# Designing a nanobody against a DUF2281 domain-containing protein

The target is a DUF2281 domain-containing protein from Actinomycetes, or possibly one domain of it. The site in question spans strands, part of a helix and several loops, mixing nonpolar and acidic side chains.

Target sequence: MTAQRQTWLVSLDLPIEAPTPAEAVAQFWDYLRELGPDELPAFVSPVEDELAMQAYVGGEQHDLDPEDDD

The binder is a nanobody of 122 residues, starting as: EVQLVESGGGLVQPGGSLTLSCAASGSVFNLIYMAWYRQAPGKKRELVAGILLSGRTNYMDSVKGRFTISRDNAKNSVYLQMNSLRAEDTAVYYCAALALDLGGDPRRKDYWGQGTLVTVSS

The predicted pose of the binder on its target:
Amino acid sequence: MTAQRQTWLVSLDLPIEAPTPAEAVAQFWDYLRELGPDELPAFVSPVEDELAMQAYVGGEQHDLDPEDDD
Amino acid sequence: EVQLVESGGGLVQPGGSLTLSCAASGSVFNLIYMAWYRQAPGKKRELVAGILLSGRTNYMDSVKGRFTISRDNAKNSVYLQMNSLRAEDTAVYYCAALALDLGGDPRRKDYWGQGTLVTVSS
Repeated sequence: MTAQRQTWLVSLDLPIEAPTPAEAVAQFWDYLRELGPDELPAFVSPVEDELAMQAYVGGEQHDLDPEDDD
Repeated sequence: EVQLVESGGGLVQPGGSLTLSCAASGSVFNLIYMAWYRQAPGKKRELVAGILLSGRTNYMDSVKGRFTISRDNAKNSVYLQMNSLRAEDTAVYYCAALALDLGGDPRRKDYWGQGTLVTVSS
């Protein structure tokens, strides 16, 4: 039985403060290059099931950590 | 600094509805993901629903079709509309958020509210 390939929707929401949209996009790419997957959370779901979204950091699924509440 | 304050919990009969609210003090645009978790006595805390700044959502299977998460960035608030409530939905519900401060240290920080109790009982 051959594993089926699946299409995933992967997104990254970066809140960037900049004077123009063009500058915000430039900063977005700078952050991606400088910080990478170990720092930036990527959110992934099957394209057909957006309700199954999960967060990934450093290649592993990330849950919010309740042990260090403020 | 972000603080999360939940409201809207209470006692409700099976089949009833309740709306939970969570107000964030501080900048909502840094809260890239907001979520509701719940914990019943003697059980592990579990994710109920979450929502991104973009509006993308996720739900645990047992609440799909019954619960709806939404956020209002202008009011710095996230909501959980709970319909068709069941006894197994009884729990303390916590608002949680992931903040991403791109210039900060730490760059990622989790915030939790104090919880609001939902009791579903006849």

Every structure and binding outcome here is computed, not measured. Residues are numbered sequentially along each chain, without an antibody numbering scheme.

At the start, the binder's first two binding loops, CDR1 and CDR2, lie over target P15, F43 and M53. CDR3 reaches target Y31, E39 and P41, while the framework meets target L64 to P66. Each mutant is made from, and compared with, the incumbent: the best design so far.

## N to K at position 58, K to Y at 109, D to N at 110

Does this mutant hold the target more tightly? Seemingly not; its predicted grip loosens, and the incumbent stays.

In the incumbent, binder N58 and D110 hydrogen-bond to the backbone of target M53 and D65, respectively, while binder K109 has no lasting partner. Disturbing those bonds may be costly, but the mutant cannot be placed reliably on the target, so the cause stays open.

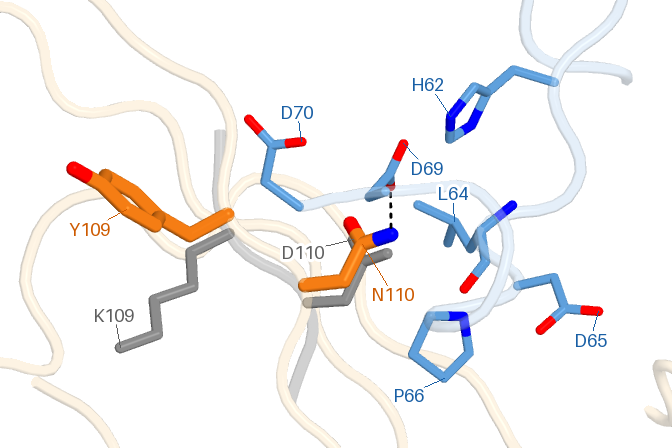
D to N at position 110 and K to Y at 109 near target H62, L64 and D65, with old side chains gray, new ones orange and target residues blue. In every panel, a dashed line is a polar contact in that particular model; the discussion ignores those that don't recur across predictions.

## L to W at position 52, Y to V at 59, A to M at 97

True or false: these mutations strengthen binding? False; predicted binding gets much weaker, and they are dropped.

Binder L52 rests against target F43 and M53, binder Y59 pairs backbones with target L51, and binder A97 grazes target L64. The mutant has no dependable modelled complex. Larger side chains at 52 and 97 could crowd the interface, or valine could cover target L51 less well.

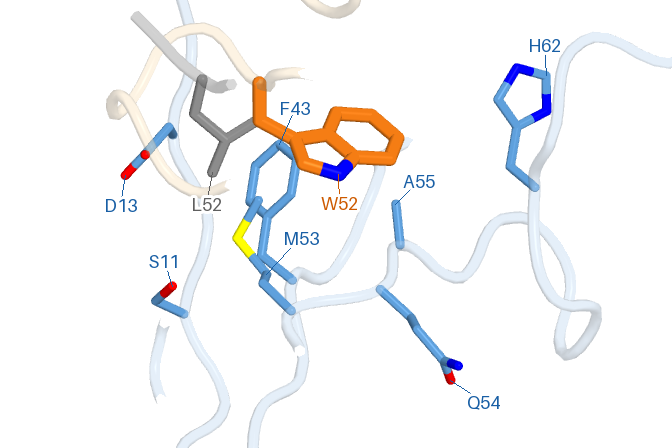
L to W at position 52, near target D13, F43 and M53.

## T to V at position 57, P to N at 106

If we make these mutations, do we lose affinity? No, we are predicted to gain it, and both enter the incumbent.

Binder V57, like the threonine, only brushes target E50, L51 and M53. In CDR3, N106 settles against target L35, where proline had no steady contact, and binder G103 gains a backbone hydrogen bond to target Y31, though binder S54 loses one to target D13. Removing the rigid proline may let the loop fit the helix, but neither mutation is tested alone.

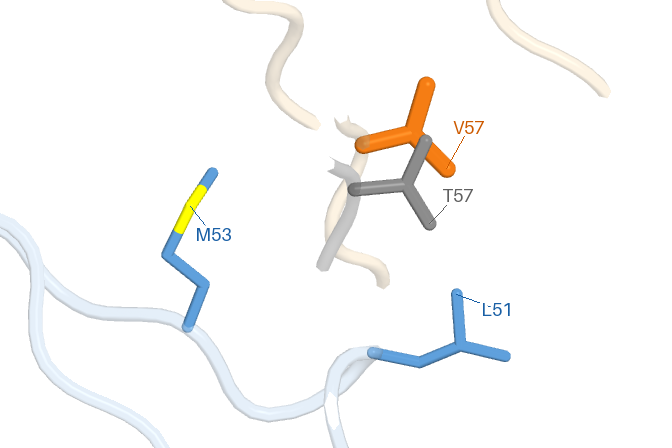
T to V at position 57, beside target L51 and M53.

## L to F at position 102, R to Y at 107

Is this mutant a weaker or stronger partner? Weaker, by prediction, so neither mutation is kept.

Binder L102 touches target L14, P15 and Y31, whereas phenylalanine meets Y31 and L35. Binder Y107 lies against target L35 and E39 but cannot make arginine's salt bridge to E39. The bond from binder G103 to target Y31 also goes. The new aromatic contacts seem a poor exchange.

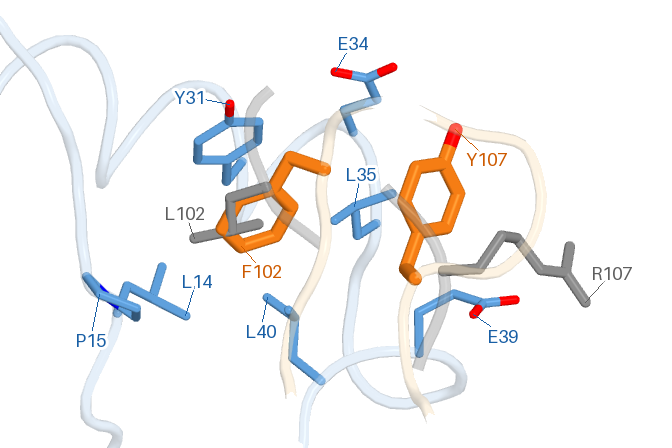
L to F at position 102 and R to Y at 107, near target Y31, L35 and E39.

## L to K at position 52

What would you expect from lysine at this CDR2 position? Expect stronger binding, probably; K52 joins the incumbent.

Lysine preserves leucine's contacts with target F43 and M53, and adds a salt bridge to target D13 and a hydrogen bond to S11. A hydrocarbon stem ending in a positive charge plausibly suits this spot, where a nonpolar patch borders an acid.

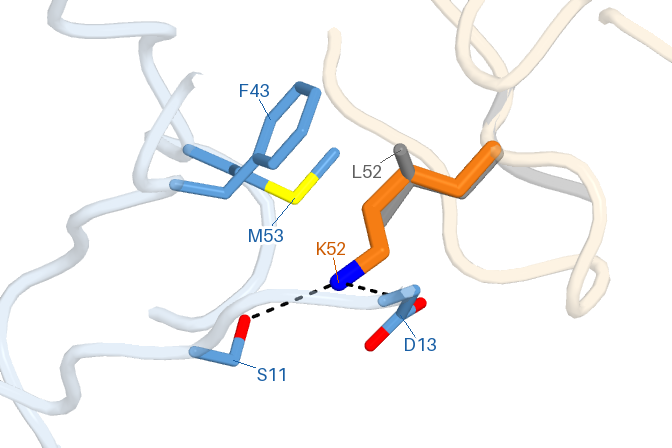
L to K at position 52, among target S11, D13, F43 and M53.

## S to G at position 54

Does the glycine mutant hold on more tightly? Seemingly not; its predicted grip stays similar, and the incumbent stands.

Either residue only skims target D13. Binder K52 loses its hydrogen bond to target S11, and binder R45 its salt bridge to target D65, suggesting that neither is essential.

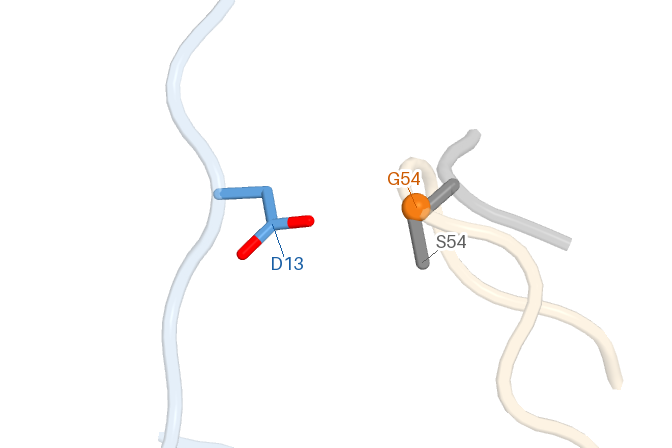
S to G at position 54, beside target D13.

## R to Y at position 56, A to V at 97

True or false: this pair improves binding? False; computed binding weakens, and the pair is discarded.

Binder R56 hydrogen-bonds to target S45 and lies along M53, whereas tyrosine hardly reaches M53 and loses the bond. Binder position 97 stays at the fringe of target L64. The contacts point to the lost arginine, although they cannot clear the valine.

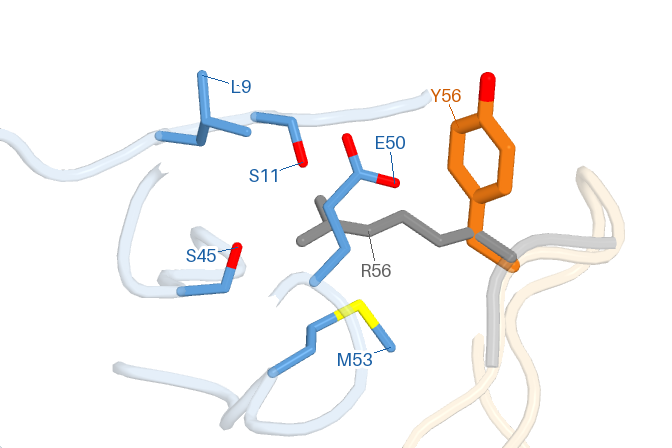
R to Y at position 56, near target S11, S45 and M53.

## F to L at position 29

If we put leucine here, do we lose affinity? No, predicted affinity is about the same, and the incumbent keeps F29.

Neither side chain at this CDR1 position steadily touches the target, which probably explains the tolerance.

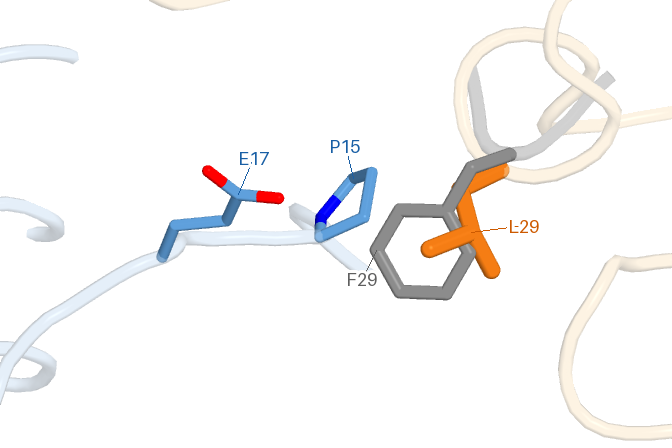
F to L at position 29, with target P15 and E17.

## L to V at position 102, R to N at 108, D to M at 110

Is this CDR3 mutant a weaker or stronger partner? Far weaker, the prediction says, and it is set aside.

All the replaced residues work at the interface. Binder L102 meets target L14, P15 and Y31; binder R108 meets target E39 and V57; and binder D110 hydrogen-bonds to target H62. No trustworthy bound arrangement emerges for the mutant. Shorter side chains at 102 and 108, with a nonpolar one at 110, may loosen several anchors together.

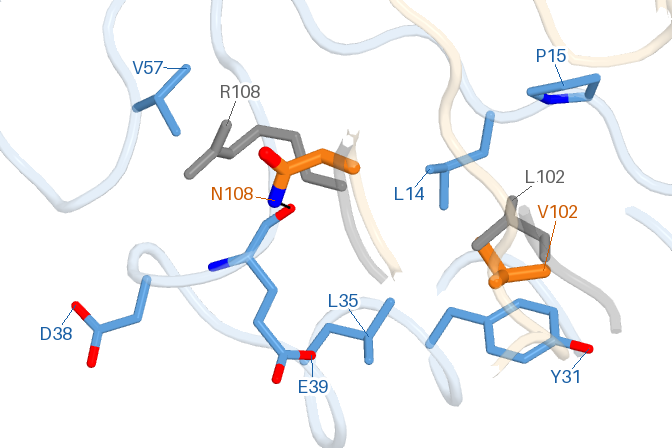
L to V at position 102 and R to N at 108, near target Y31, E39 and V57.

## F to M at position 29

What would you expect from methionine here? Expect roughly unchanged binding; the incumbent remains.

Like phenylalanine and leucine, methionine finds no regular partner on the target. A new hydrogen bond from binder R45 to the backbone of target L64 brings no evident benefit.

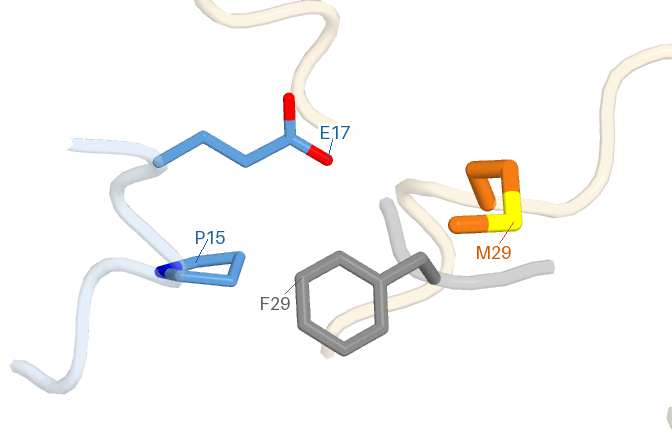
F to M at position 29, with target P15 and E17.

## F to Y at position 29, V to I at 57

Does this mutant grip the target more tightly? Seemingly not; modelled binding stays similar, and neither mutation is adopted.

Binder Y29 just brushes target P15, and the larger I57 now rests on target L51. Elsewhere, binder R45 loses its salt bridge to target D65, and binder D110 sits near the like charge of target D68. These changes may cancel, or each may matter little.

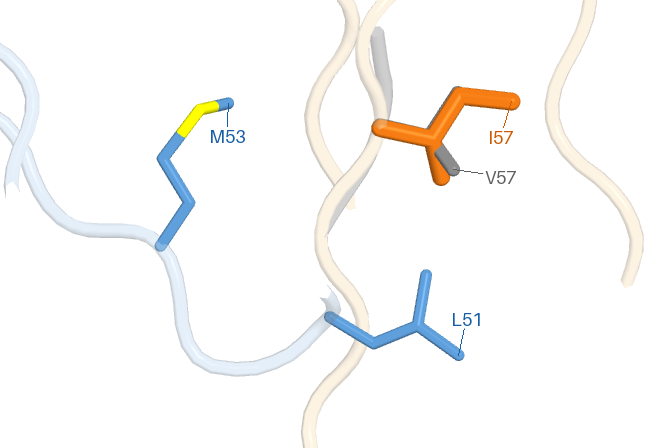
V to I at position 57, beside target L51 and M53.

## L to Q at position 53, S to G at 54, K to Y at 109

True or false: these mutations strengthen binding? True, predicted binding improves, and all three enter the incumbent.

Binder Q53 retains leucine's contact with target P15 and also reaches D13, a reasonable neighbor for a polar amide. Binder G54 still skims target D13, and binder Y109 has no steady contact. Binder R45 gains a salt bridge to target E67, while binder K52 loses its bond to target S11. Glycine alone is neutral, so the gain probably involves Q53, Y109 or the combination.

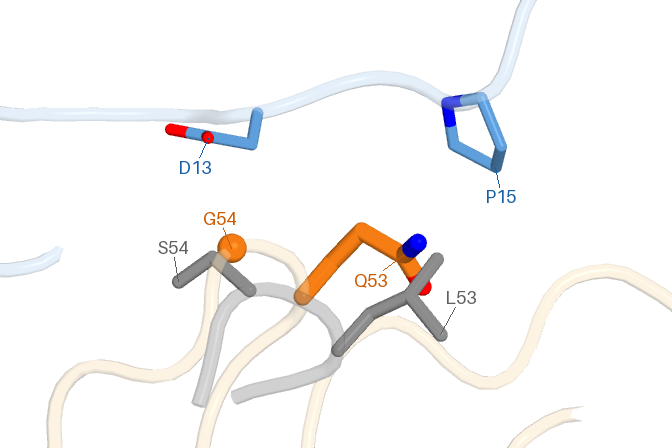
L to Q at position 53 and S to G at 54, beside target D13 and P15.

## N to P at position 106, R to H at 108

If we make this pair, do we lose affinity? Yes, predicted affinity falls sharply, and the incumbent holds.

Binder R108 spans target E39, V57 and H62, hydrogen-bonding to the last. The shorter histidine engages only E39. Binder P106 touches target E34 and L35, but the bond from binder G103 to target Y31 disappears. Lost reach and a stiffer loop could both contribute.

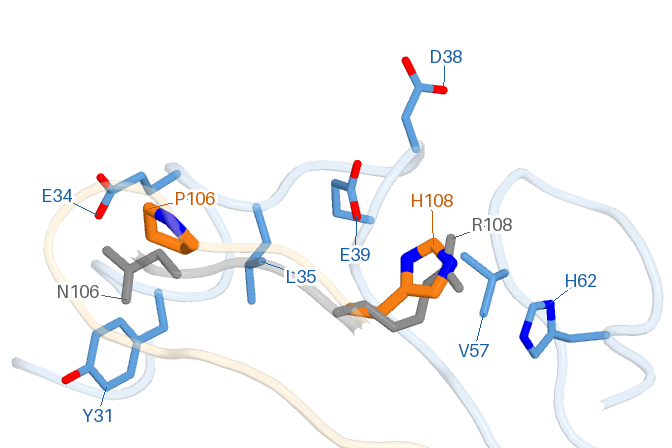
N to P at position 106 and R to H at 108, near target L35, E39, V57 and H62.

## R to Y at position 108

Is the tyrosine mutant a weaker or stronger partner? Much weaker, it appears from the computation, so R108 stays.

Tyrosine still lies against target E39, V57 and H62, but the backbone hydrogen bond to E39 and the bond to H62 are gone. Binder Q53 also loses its contacts with target D13 and P15. This mutant isolates position 108 and suggests that filling the space is not enough: arginine's hydrogen bonding and positive charge probably matter beside this acidic loop.

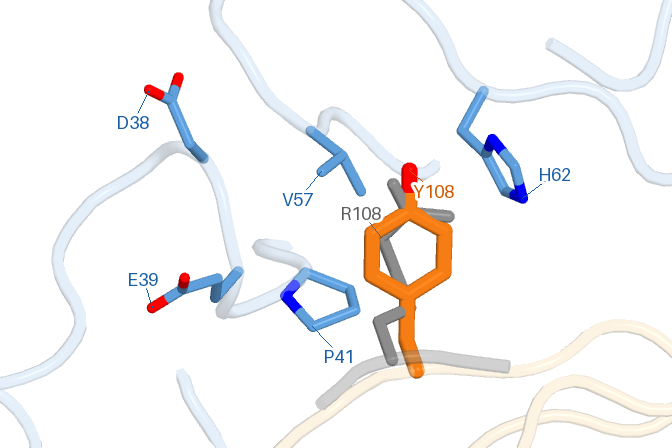
R to Y at position 108, among target E39, V57 and H62.

## Y to F at position 33, R to H at 56, N to M at 58

What would you expect from these together? Expect much weaker binding; none is carried forward.

Binder F33 keeps the contacts with target F43 and L64 and adds M53, which binder position 58 touches before and after. Binder H56, however, loses arginine's hydrogen bonds to target S11 and S45 and scarcely meets M53. This echoes tyrosine at 56, making that position the likeliest cause, though not a proven one.

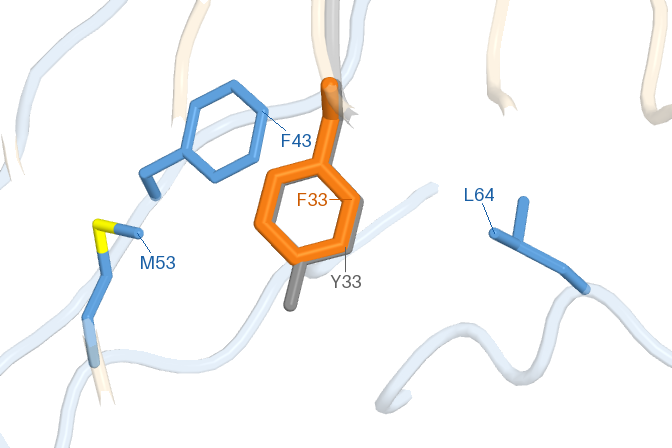
Y to F at position 33, among target F43, M53 and L64.

## Q to L at position 53, N to P at 106, R to H at 108

Does this mutant hold on more tightly? Seemingly not; its predicted grip loosens greatly, and it is dropped.

Binder L53 touches target P15 but not D13, and binder P106 still meets target L35. Once more, binder H108 misses target V57 and H62, and binder G103 loses its bond to target Y31. The CDR3 pair causes a large predicted loss without L53, so little can be inferred about position 53.

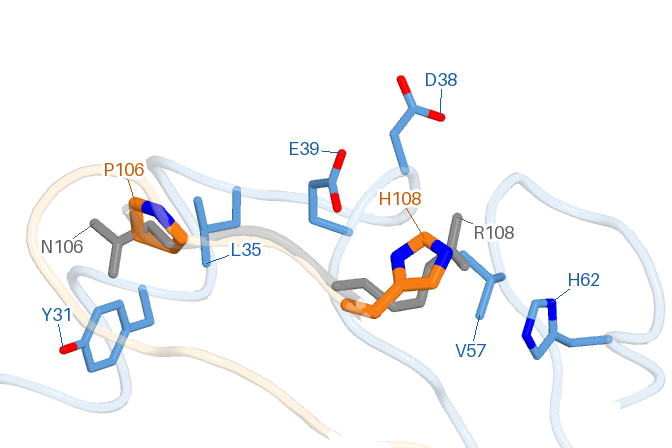
N to P at position 106 and R to H at 108, near target Y31, L35, E39 and H62.

## N to W at position 58, N to V at 106

True or false: replacing these asparagines strengthens binding? False; computed binding gets far weaker, and both asparagines stay.

Binder W58 touches target A52 as well as M53, and binder V106 touches target Y31 and E34 as well as L35. Yet binder R56 loses its bond to target S11, and binder I32 and L98 part from target P15 and L64, respectively. The added nonpolar contact may come at the expense of the wider fit.

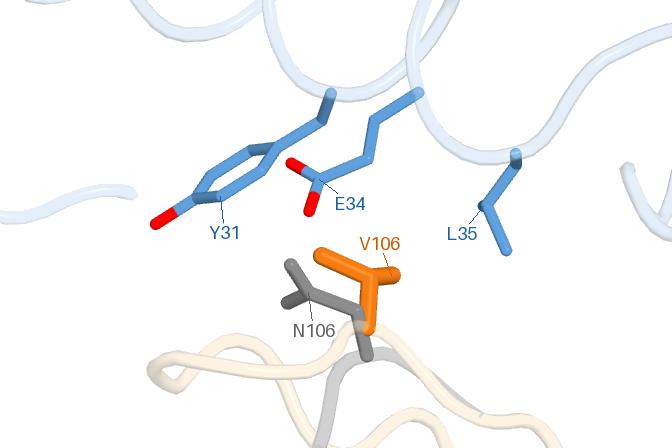
N to V at position 106, beside target Y31, E34 and L35.

## Y to W at position 33, Q to R at 53, N to H at 106

If we make these mutations, do we lose affinity? Yes, predicted affinity drops steeply, leaving the incumbent in place.

Binder Y33 sits against target F43 and L64, binder Q53 against target D13 and P15, and binder N106 against target L35. Every replacement is larger, so crowding is plausible, but the mutant's placement is too uncertain to show it.

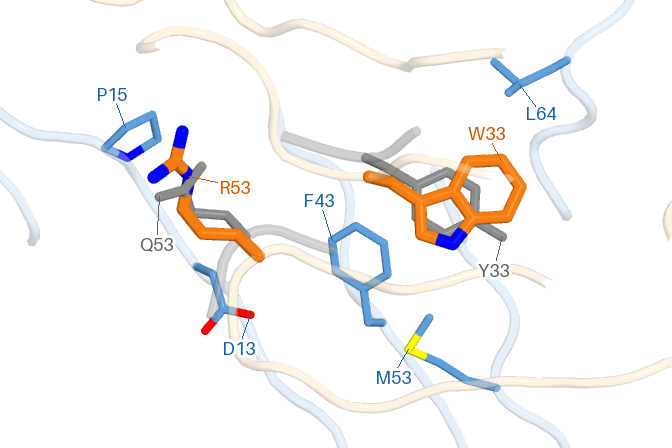
Y to W at position 33 and Q to R at 53, near target D13, P15, F43 and L64.

## I to Y at position 32, A to L at 97, R to H at 108

Is this mutant a weaker or stronger partner? Weaker, by prediction, and it is not kept.

Binder Y32 keeps the contact with target F43, trades P15 for L14 and P41, and hydrogen-bonds to the P41 backbone. Binder L97 only grazes target L64. Binder H108 again engages target E39 without V57 or H62, a loss that may outweigh anything the tyrosine adds.

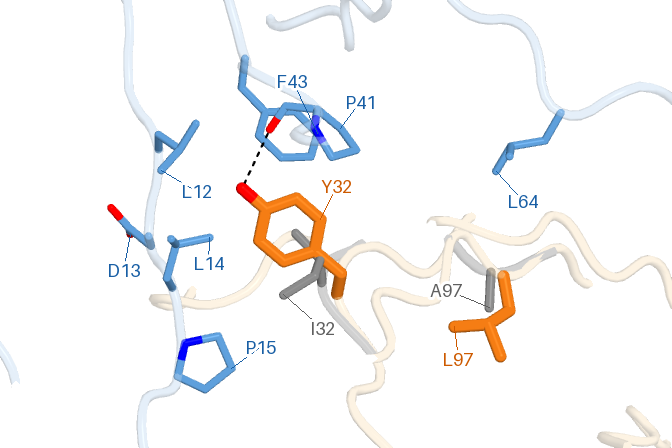
I to Y at position 32 and A to L at 97, near target L14, P41, F43 and L64.

## The resulting design

The best design is the incumbent formed by L to Q at position 53, S to G at 54 and K to Y at 109. It also carries T to V at 57, P to N at 106 and L to K at 52. It is predicted to bind far better than the start, with a confidently modelled interface.

Final sequence: EVQLVESGGGLVQPGGSLTLSCAASGSVFNLIYMAWYRQAPGKKRELVAGIKQGGRVNYMDSVKGRFTISRDNAKNSVYLQMNSLRAEDTAVYYCAALALDLGGDNRRYDYWGQGTLVTVSS

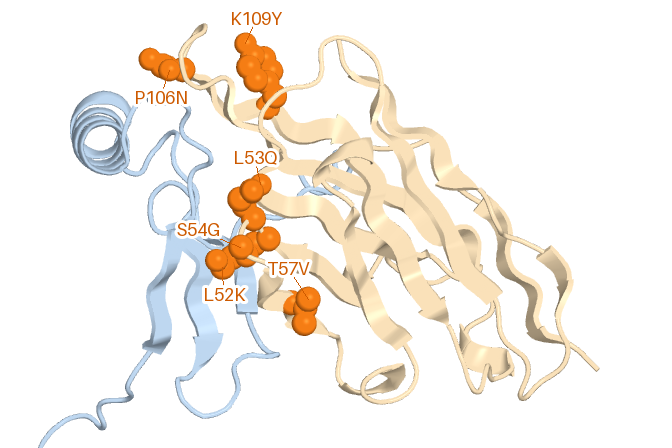
The whole final complex, with the target pale blue, the binder pale orange and side chains that differ from the start as orange spheres.

## What this target wants from a binder

The predictions favor long, positively charged side chains where the target's nonpolar patches meet its acids. Single mutations support binder K52, which covers target F43 and M53 while pairing with D13, and binder R108, which spans target E39, V57 and H62. Combined mutations suggest keeping binder R56 for its hydrogen bonds to target S11 and S45.

Around these, the favored design sets nonpolar binder side chains on the target: I32 and Y33 on target F43, L98 and L100 on target P41, L102 on target L14 and Y31, and framework Y37 and W112 on target L64. Modest polar residues at binder positions 53, 58, 106 and 110 also accompany the best predictions, though none is tested alone. Binder positions 29 and 54 tolerate the replacements tried.

The predictions argue against trading the interface arginines for rings or shorter side chains and, less directly, against proline at binder position 106 or tryptophan at 33, 52 or 58. Added bulk does not appear to repay lost hydrogen bonds and salt bridges.